The target was a DUF2190 family protein from Hyphomicrobiales, and its site was a patch of strands and adjoining loops.

Target sequence: MTMKNFRQPGKTVTCTAPSGGVLSSQALAIGDLFGISAVTAAEGEPFELGIEGVYELPKAAGAIAEGVKVYWSSANGNVTTTASGNKLIGHAIGARADADTTANVRLSN

Starting nanobody (VHH) sequence: QVQLVESGGGLVQAGGSLRLSCAASGFPISNFRMYWYRQAPGKEREWVAAINPIGGNTEYADSVKGRFTISRDNAKNTVYLQMNSLKPEDTAVYYCYVFIGREYWGQGTQVTVSA

Predicted complex (target, then binder):
């Protein structure tokens, strides 16, 4: 059976770089879509946003249990388990201690 | 090309003040959470302060709250740590830090607080 509505796998999507541009490996939200930029691009230029996969991201203070929901705080620029005011971005891969500075996140938009 | 260069360390007496600078290049500091860490001789590196990318909200380790202030100047692409009421236990190498796909550390600047 042919899937006539399939367009692309969707592991990356083309976005427009926001004010200040983007750097390769930068985590950011484009509207409600969260991902990791594949390239460096100036404001207004197209760039590829990686929206699937497991990425190492900066982590807020506090332990993170394996497999829990995690959120991106645009205000703080890091991953948190606090939902209020933050964007759900996926699940933690492996546990992280309070003192760990990063977490691995499987992205799920 | 991401680089962080700390400066402003030195010898100061207890109760004194110092201002550290972290000159950043290769990225705009306004887009990233920026941190100060420190490492005293024979001890593990510890977090000191952070400043958030948007809005500039700040966070501090309990040991420095009320004495240290992190700030930034986006036009100079520079992060600062104002250290007041210094104590001998603040003696350490102070590091600027950012995570952009991986960790980036400066070389550090020595702060020595004499009794």
């Amino acid at each position: 059976m042919t899937m006539k509505n399939f367009r692309q796998p969707g592991k990356t999507v083309t976005c427009t770089a926001p004010s200040g541009g983007v750097l390769s490996s930068q985590a950011l939200a484009i509207g409600d879509l969260f991902g990791i930029s594949a390239v460096t691009a100036a404001e207004g230029e197209p760039f590829e946003l990686g929206i699937e996969g497991v990425y190492e991201l900066p982590k807020a203070a506090g332990a993170i249990a394996e497999g829990v929901k995690v959120y991106w705080s645009s205000a703080n620029g890091n991953v948190t388990t606090t939902a209020s005011g933050n964007k759900l971005i996926g699940h933690a891969i492996g546990a992280r201690a309070d003192a760990d500075t990063t977490a691995n996140v499987r992205l799920s938009n | 090309q991401v680089q962080l260069v700390e400066s402003g360390g030195g010898l100061v007496q207890a109760g004194g003040s110092l201002r550290l600078s972290c000159a950043a290049s290769g990225f705009p500091i306004s887009n990233f959470r920026m941190y100060w860490y420190r490492q005293a001789p024979g001890k593990e590196r510890e977090w000191v302060a952070a400043i958030n990318p948007i809005g500039g909200n700040t966070e501090y380790a309990d040991s420095v709250k009320g004495r240290f202030t992190i700030s930034r100047d986006n036009a100079k692409n520079t992060v600062y740590l104002q250290m007041n009421s210094l104590k001998p236990e603040d003696t350490a190498v102070y590091y600027c830090y950012v995570f952009i796909g991986r960790e980036y550390w400066g070389q550090g600047t020595q702060v020595t607080v004499s009794a």

On the target, the strands contributed S25, Q26, E56, L57, P58, G77, N78 and T102, and the loops L23, S24, S74, A75, N76 and T101. Numbering is sequential along each chain, with no antibody scheme, and every mutation was in the binder. All structures and binding effects here were computed, and would need experiments to confirm them.

The first mutant carried F to Y at position 32 (CDR1) and Y to N at position 97 (CDR3). F32 had rested against target Q26, and Y97 had grazed target T101. Predicted affinity sank far below that of the starting design. No reliable complex emerged, so contacts offered no explanation. The added hydroxyl or the lost ring could have been responsible.

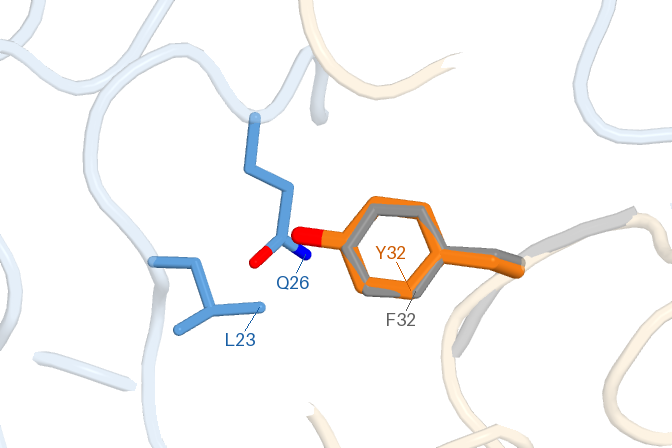
F to Y at position 32, laid onto the earlier pose, with the old side chain gray, the new one orange and target L23 and Q26 blue. Dashes in these pictures mark polar contacts in a single prediction; the description keeps to bonds found in a majority of the models.

Next came F to L at position 27 (CDR1) and G to S at position 55 (CDR2). F27 had leaned on target L23, while G55 had no lasting contact. In simulations, this mutant bound far more favorably than the start, and it became the best design so far. L27 only brushed L23 and S55 stayed free of the target, but binder I100 now met target Q26. A smaller residue at 27 may have let CDR3 settle closer, or serine may have steadied CDR2.

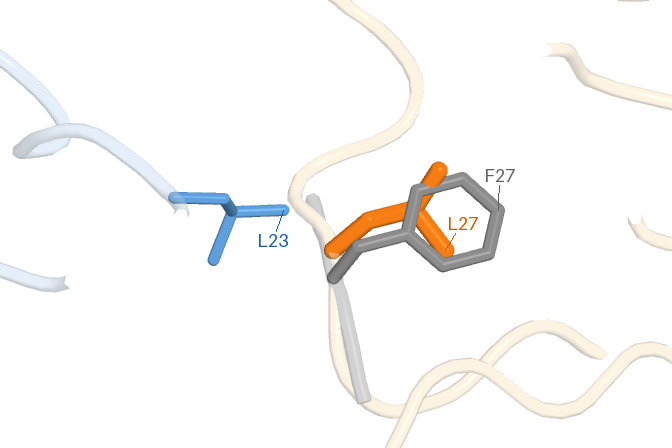
F to L at position 27, beside target L23.

On that background I logged L to I at position 27 and I to F at position 100 (CDR3). L27 had skimmed target L23, and I100 had pressed on target Q26. Predicted affinity worsened sharply, and neither mutation was kept. The binder's placement became uncertain, perhaps because a ring at 100 was too bulky.

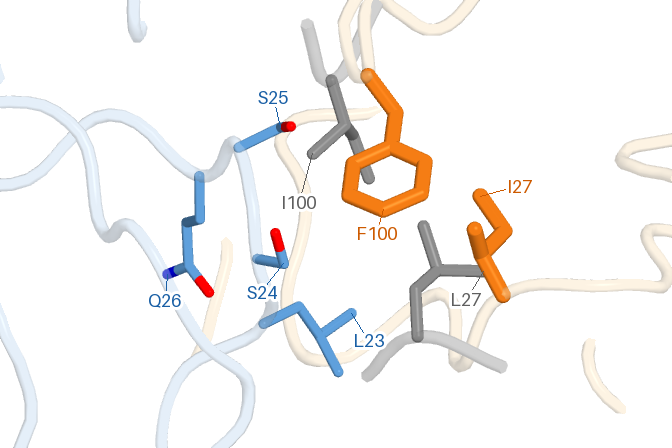
I to F at position 100 and L to I at position 27, with target L23 through Q26.

L to P at position 27 was paired with F to G at position 32. L27 had lightly touched target L23, while F32 had covered both L23 and Q26. The pair was predicted to impair binding severely and was dropped. There was no dependable pose. Glycine removed a broad packing surface, and proline may have distorted CDR1.

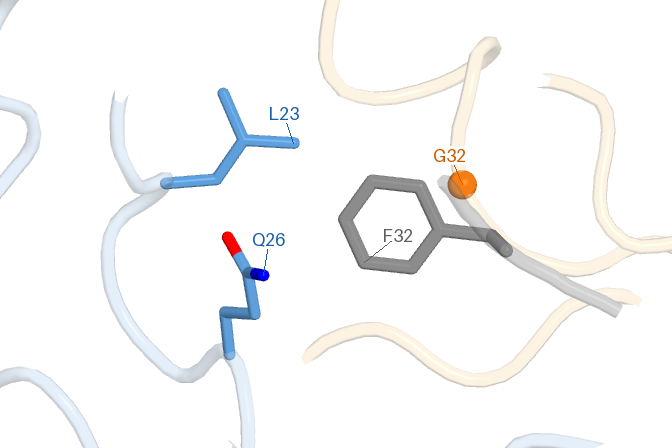
F to G at position 32, with target L23 and Q26.

Another mutant combined N to H at position 52 (CDR2) with F to Y at position 99 (CDR3). N52 had sat against target A75 and N76, hydrogen bonding to the latter, and F99 had nestled among target E56, L57, P58 and T102. Modelled binding went far down from the best design so far, which stood. The complex was poorly defined. Histidine may have missed the amide's hydrogen bond, or the tyrosine hydroxyl may have lacked room.

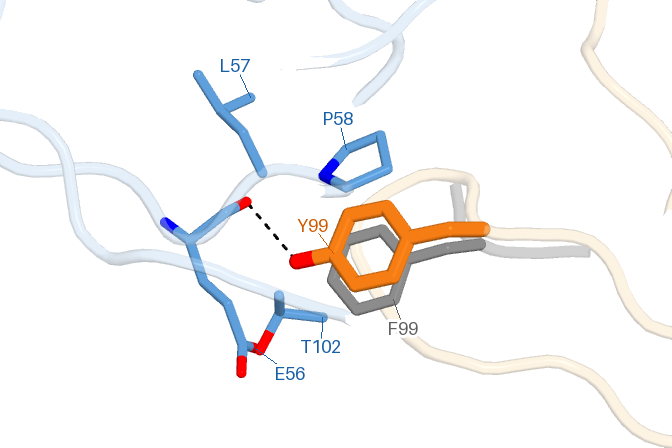
F to Y at position 99, with target E56, L57, P58 and T102.

P to F at position 28 (CDR1) was then tried with F to Y at position 99. P28 had grazed target G20, and F99 had occupied the patch around target L57. The binder was predicted to be much looser than the best design so far and was set aside. Again no clear pose formed. The shared tyrosine made position 99 the suspect, although it was never tested alone.

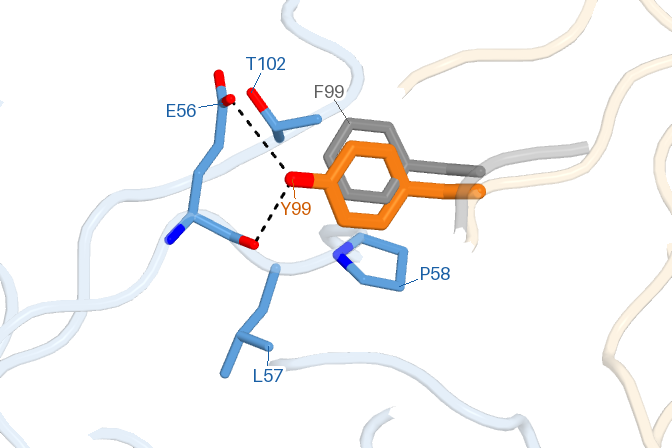
Target E56, L57, P58 and T102 around F to Y at binder position 99.

G to D at position 26 (CDR1) came with F to L at position 99. G26 had brushed target L23, and the F99 ring had lain against target E56 through P58 and T102. Expected affinity fell far below the best design so far, which was retained. The model could not place this mutant reliably. Leucine is also hydrophobic, so the flat ring may have mattered, though a new charge near L23 was another possible cause.

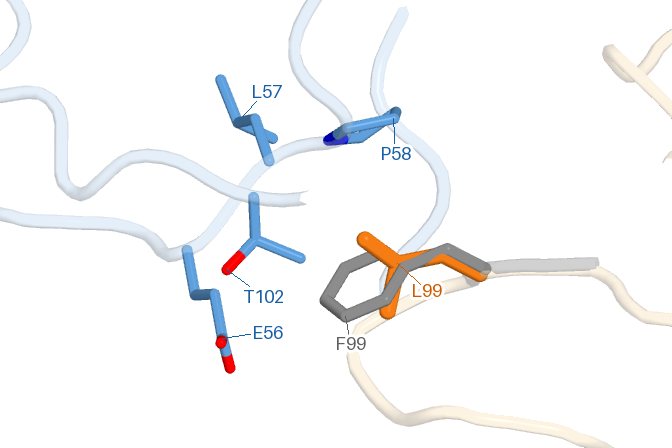
F to L at position 99, with target E56, L57, P58 and T102.

The following mutant had G to F at position 26 and G to I at position 101 (CDR3). The glycines had just reached target L23 and S25, respectively. In simulations it bound far less favorably than the best design so far, so both glycines stayed. No convincing arrangement appeared. Large side chains may have crowded the target or prevented backbone turns that glycine allows.

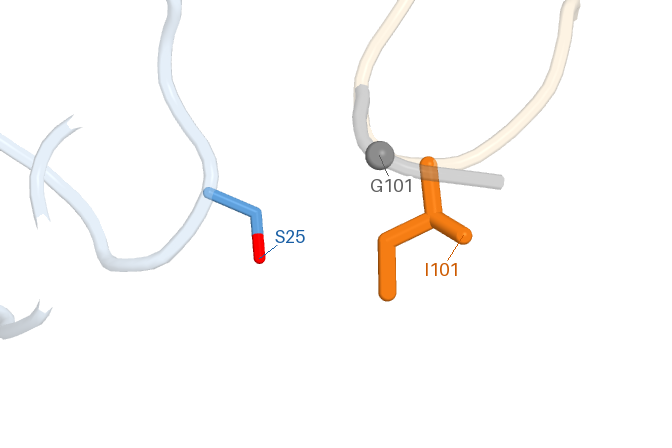
G to I at position 101, beside target S25.

I then logged S to G at position 30 and N to T at position 31, both in CDR1. S30 had made no lasting contact, and N31 had skimmed target S19 and G20. Predicted affinity improved, and both mutations were carried forward. G30 remained unengaged, while T31 lightly touched target Q26. Such faint contacts did not explain the gain, which may have come from a change in loop shape.

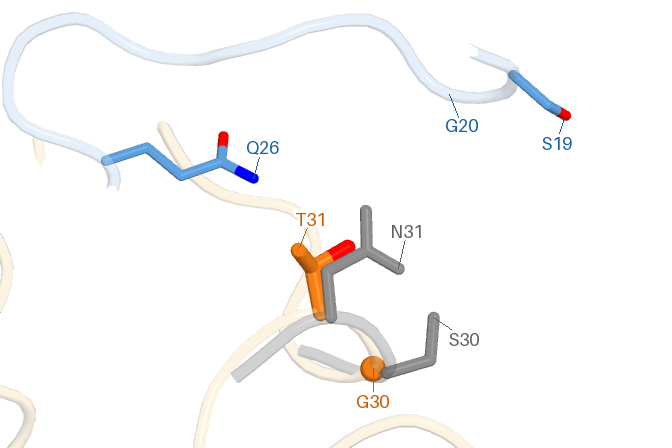
N to T at position 31 and S to G at position 30, with target S19, G20 and Q26.

L to F at position 27 was combined with S to N at position 55. L27 had grazed target L23, and S55 had no regular partner. The mutations were predicted to impair binding greatly and were discarded. F27 lay against L23 again, and N55 brushed target A75, so closer contact brought no benefit. This suggested that leucine suited 27 better, but position 55 had once more changed alongside it.

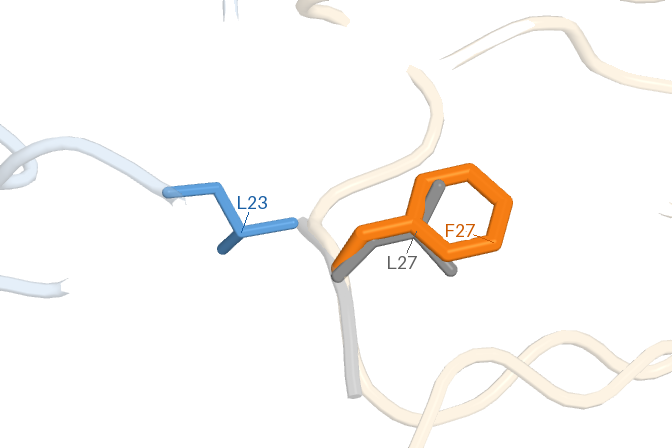
L to F at position 27, beside target L23.

Next were F to V at position 32 and E to D at position 103 (CDR3). F32 had spanned target L23 and Q26, and E103 had just reached target T101. Computed binding went steeply down, leaving the best design so far unchanged. The pose was unresolved. Both replacements were shorter and may have failed to reach their partners.

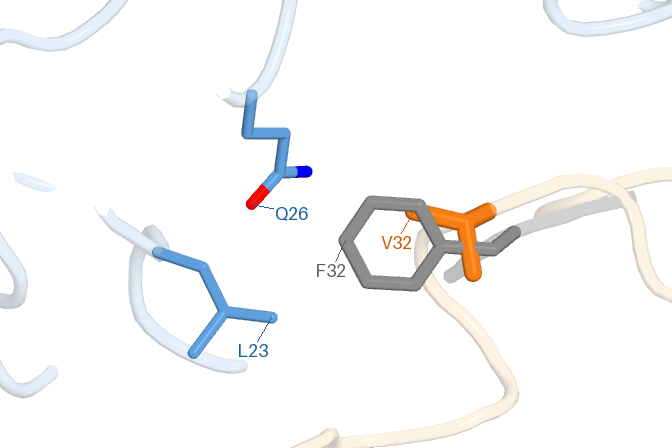
F to V at position 32, with target L23 and Q26.

L to I at position 27 was tested with Y to L at position 97. The old residues had made glancing contact with target L23 and T101, respectively. This binder was modelled as much looser than the best design so far and was not kept. I27 pressed on L23, while L97 made no lasting contact. As with phenylalanine, firmer packing at 27 accompanied a poorer prediction, although losing the tyrosine could equally have been the cause.

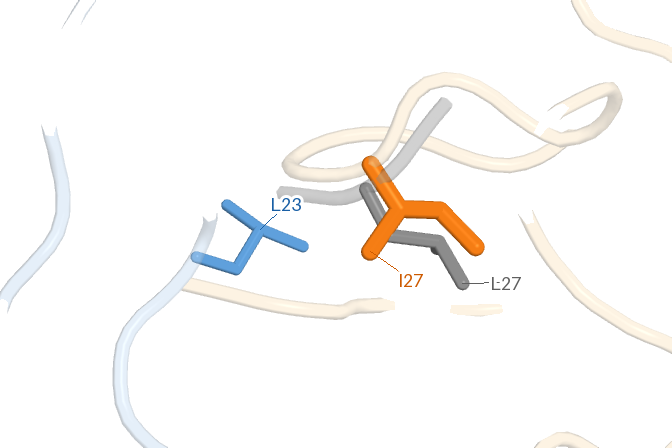
L to I at position 27, beside target L23.

Y to Q at position 35 (CDR1) came with I to V at position 100. Y35 had grazed target P58, and I100 by now rested on target S25. Predicted affinity rose above the best design so far, and both mutations were adopted. Q35 had no persistent contact, and V100 lay against target L23. Binder Y37, in the framework, now met target T101, while binder E103 hydrogen bonded to T101 and leaned on target T102. Trimming the two side chains may have let the binder seat closer to these threonines.

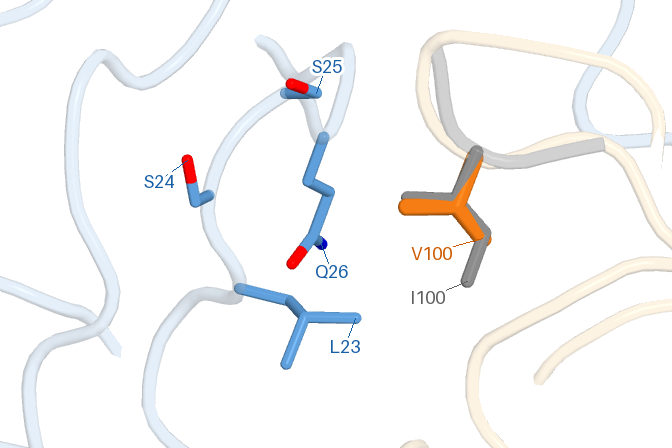
I to V at position 100, with target L23 through Q26.

That design received G to V at position 26 and F to W at position 32. G26 had brushed target L23, and F32 had covered L23 and Q26. In simulations the mutant bound far less favorably, and it was dropped. No trustworthy pose remained. Tryptophan may have been too large despite being aromatic, or valine may have strained the loop.

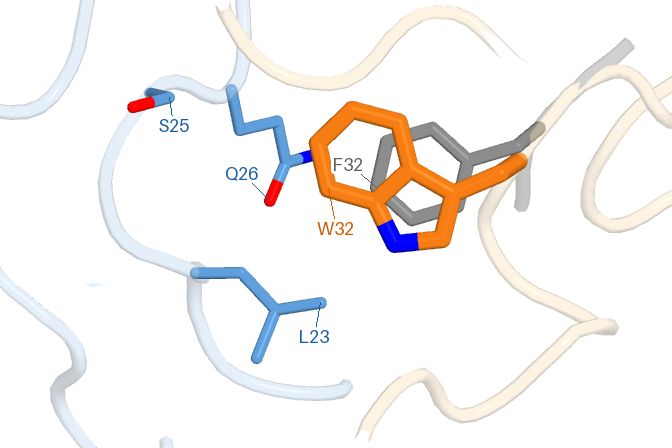
F to W at position 32, with target L23, S25 and Q26.

I logged G to S at position 30 and F to L at position 32. G30 had no stable contact, and F32 had bridged target L23 and Q26. Predicted affinity worsened greatly, so the best design so far stood. S30 stayed unengaged and L32 kept only Q26. Binder Y37 and E103 also lost their packing against target T101 and T102, suggesting that the ring at 32 helped orient the whole binder.

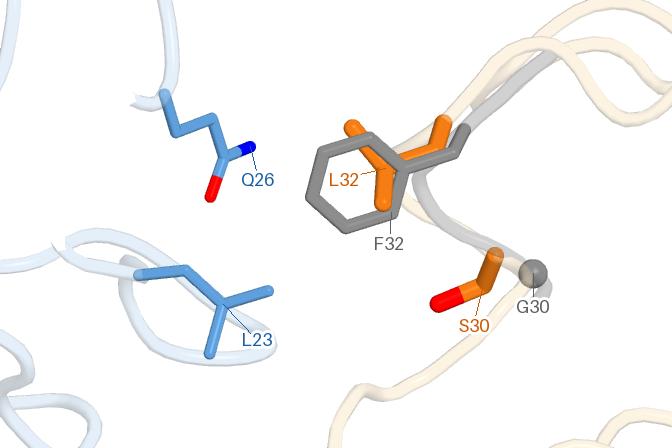
F to L at position 32 and G to S at position 30, with target L23 and Q26.

Y to Q at position 97 was paired with V to S at position 100. Y97 had skimmed target T101 and T102, and V100 had rested on target L23. The pair was expected to impair binding heavily and was not adopted. The model found no secure placement. Small, polar serine was probably a poor partner for leucine, and losing Y97 may have unsettled CDR3.

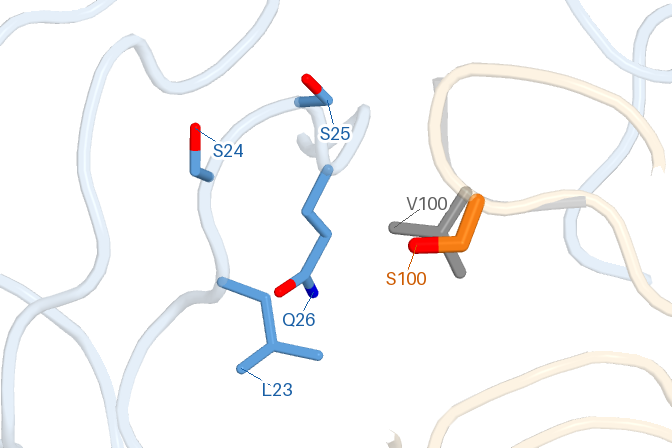
V to S at position 100, with target L23 through Q26.

The best design overall carried L27, G30, T31, Q35, S55 and V100. It had a confidently modelled interface and was predicted to bind far better than the start.

Final sequence: QVQLVESGGGLVQAGGSLRLSCAASGLPIGTFRMQWYRQAPGKEREWVAAINPISGNTEYADSVKGRFTISRDNAKNTVYLQMNSLKPEDTAVYYCYVFVGREYWGQGTQVTVSA

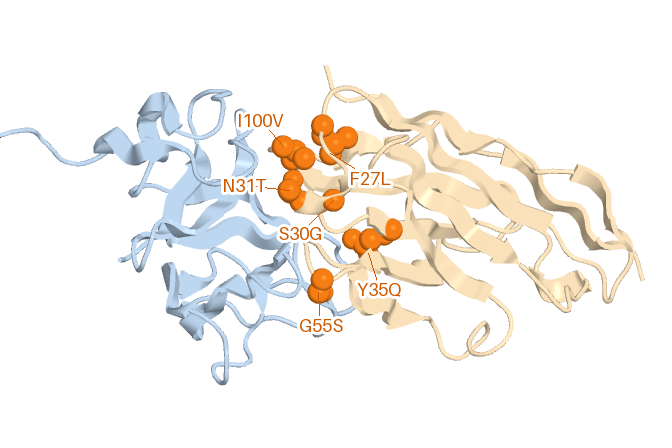
The whole final complex, with the target pale blue, the binder pale orange and side chains that differ from the start as orange spheres.

Because mutations always came in pairs, preferences at single positions remained inferences. The predictions favored a binder with two phenylalanines, F32 against target L23 and Q26, and F99 against target E56, L57, P58 and T102. A compact hydrophobic residue at 100 suited target L23. In CDR2, the N52 amide hydrogen bonded to target N76, and P53 fitted against target A75 through G77. The ring of binder Y37 and the long acidic side chain of E103 held the target's T101 and T102 region.

Around these contacts, the predictions favored leucine at 27 with serine at 55, glycine at 30 with threonine at 31, and glutamine at 35 with valine at 100. They disfavored every mutant that replaced F32 or F99, even conservatively, as well as those that removed Y97, added bulk at G26 or G101, or put an aromatic or polar side chain at 100.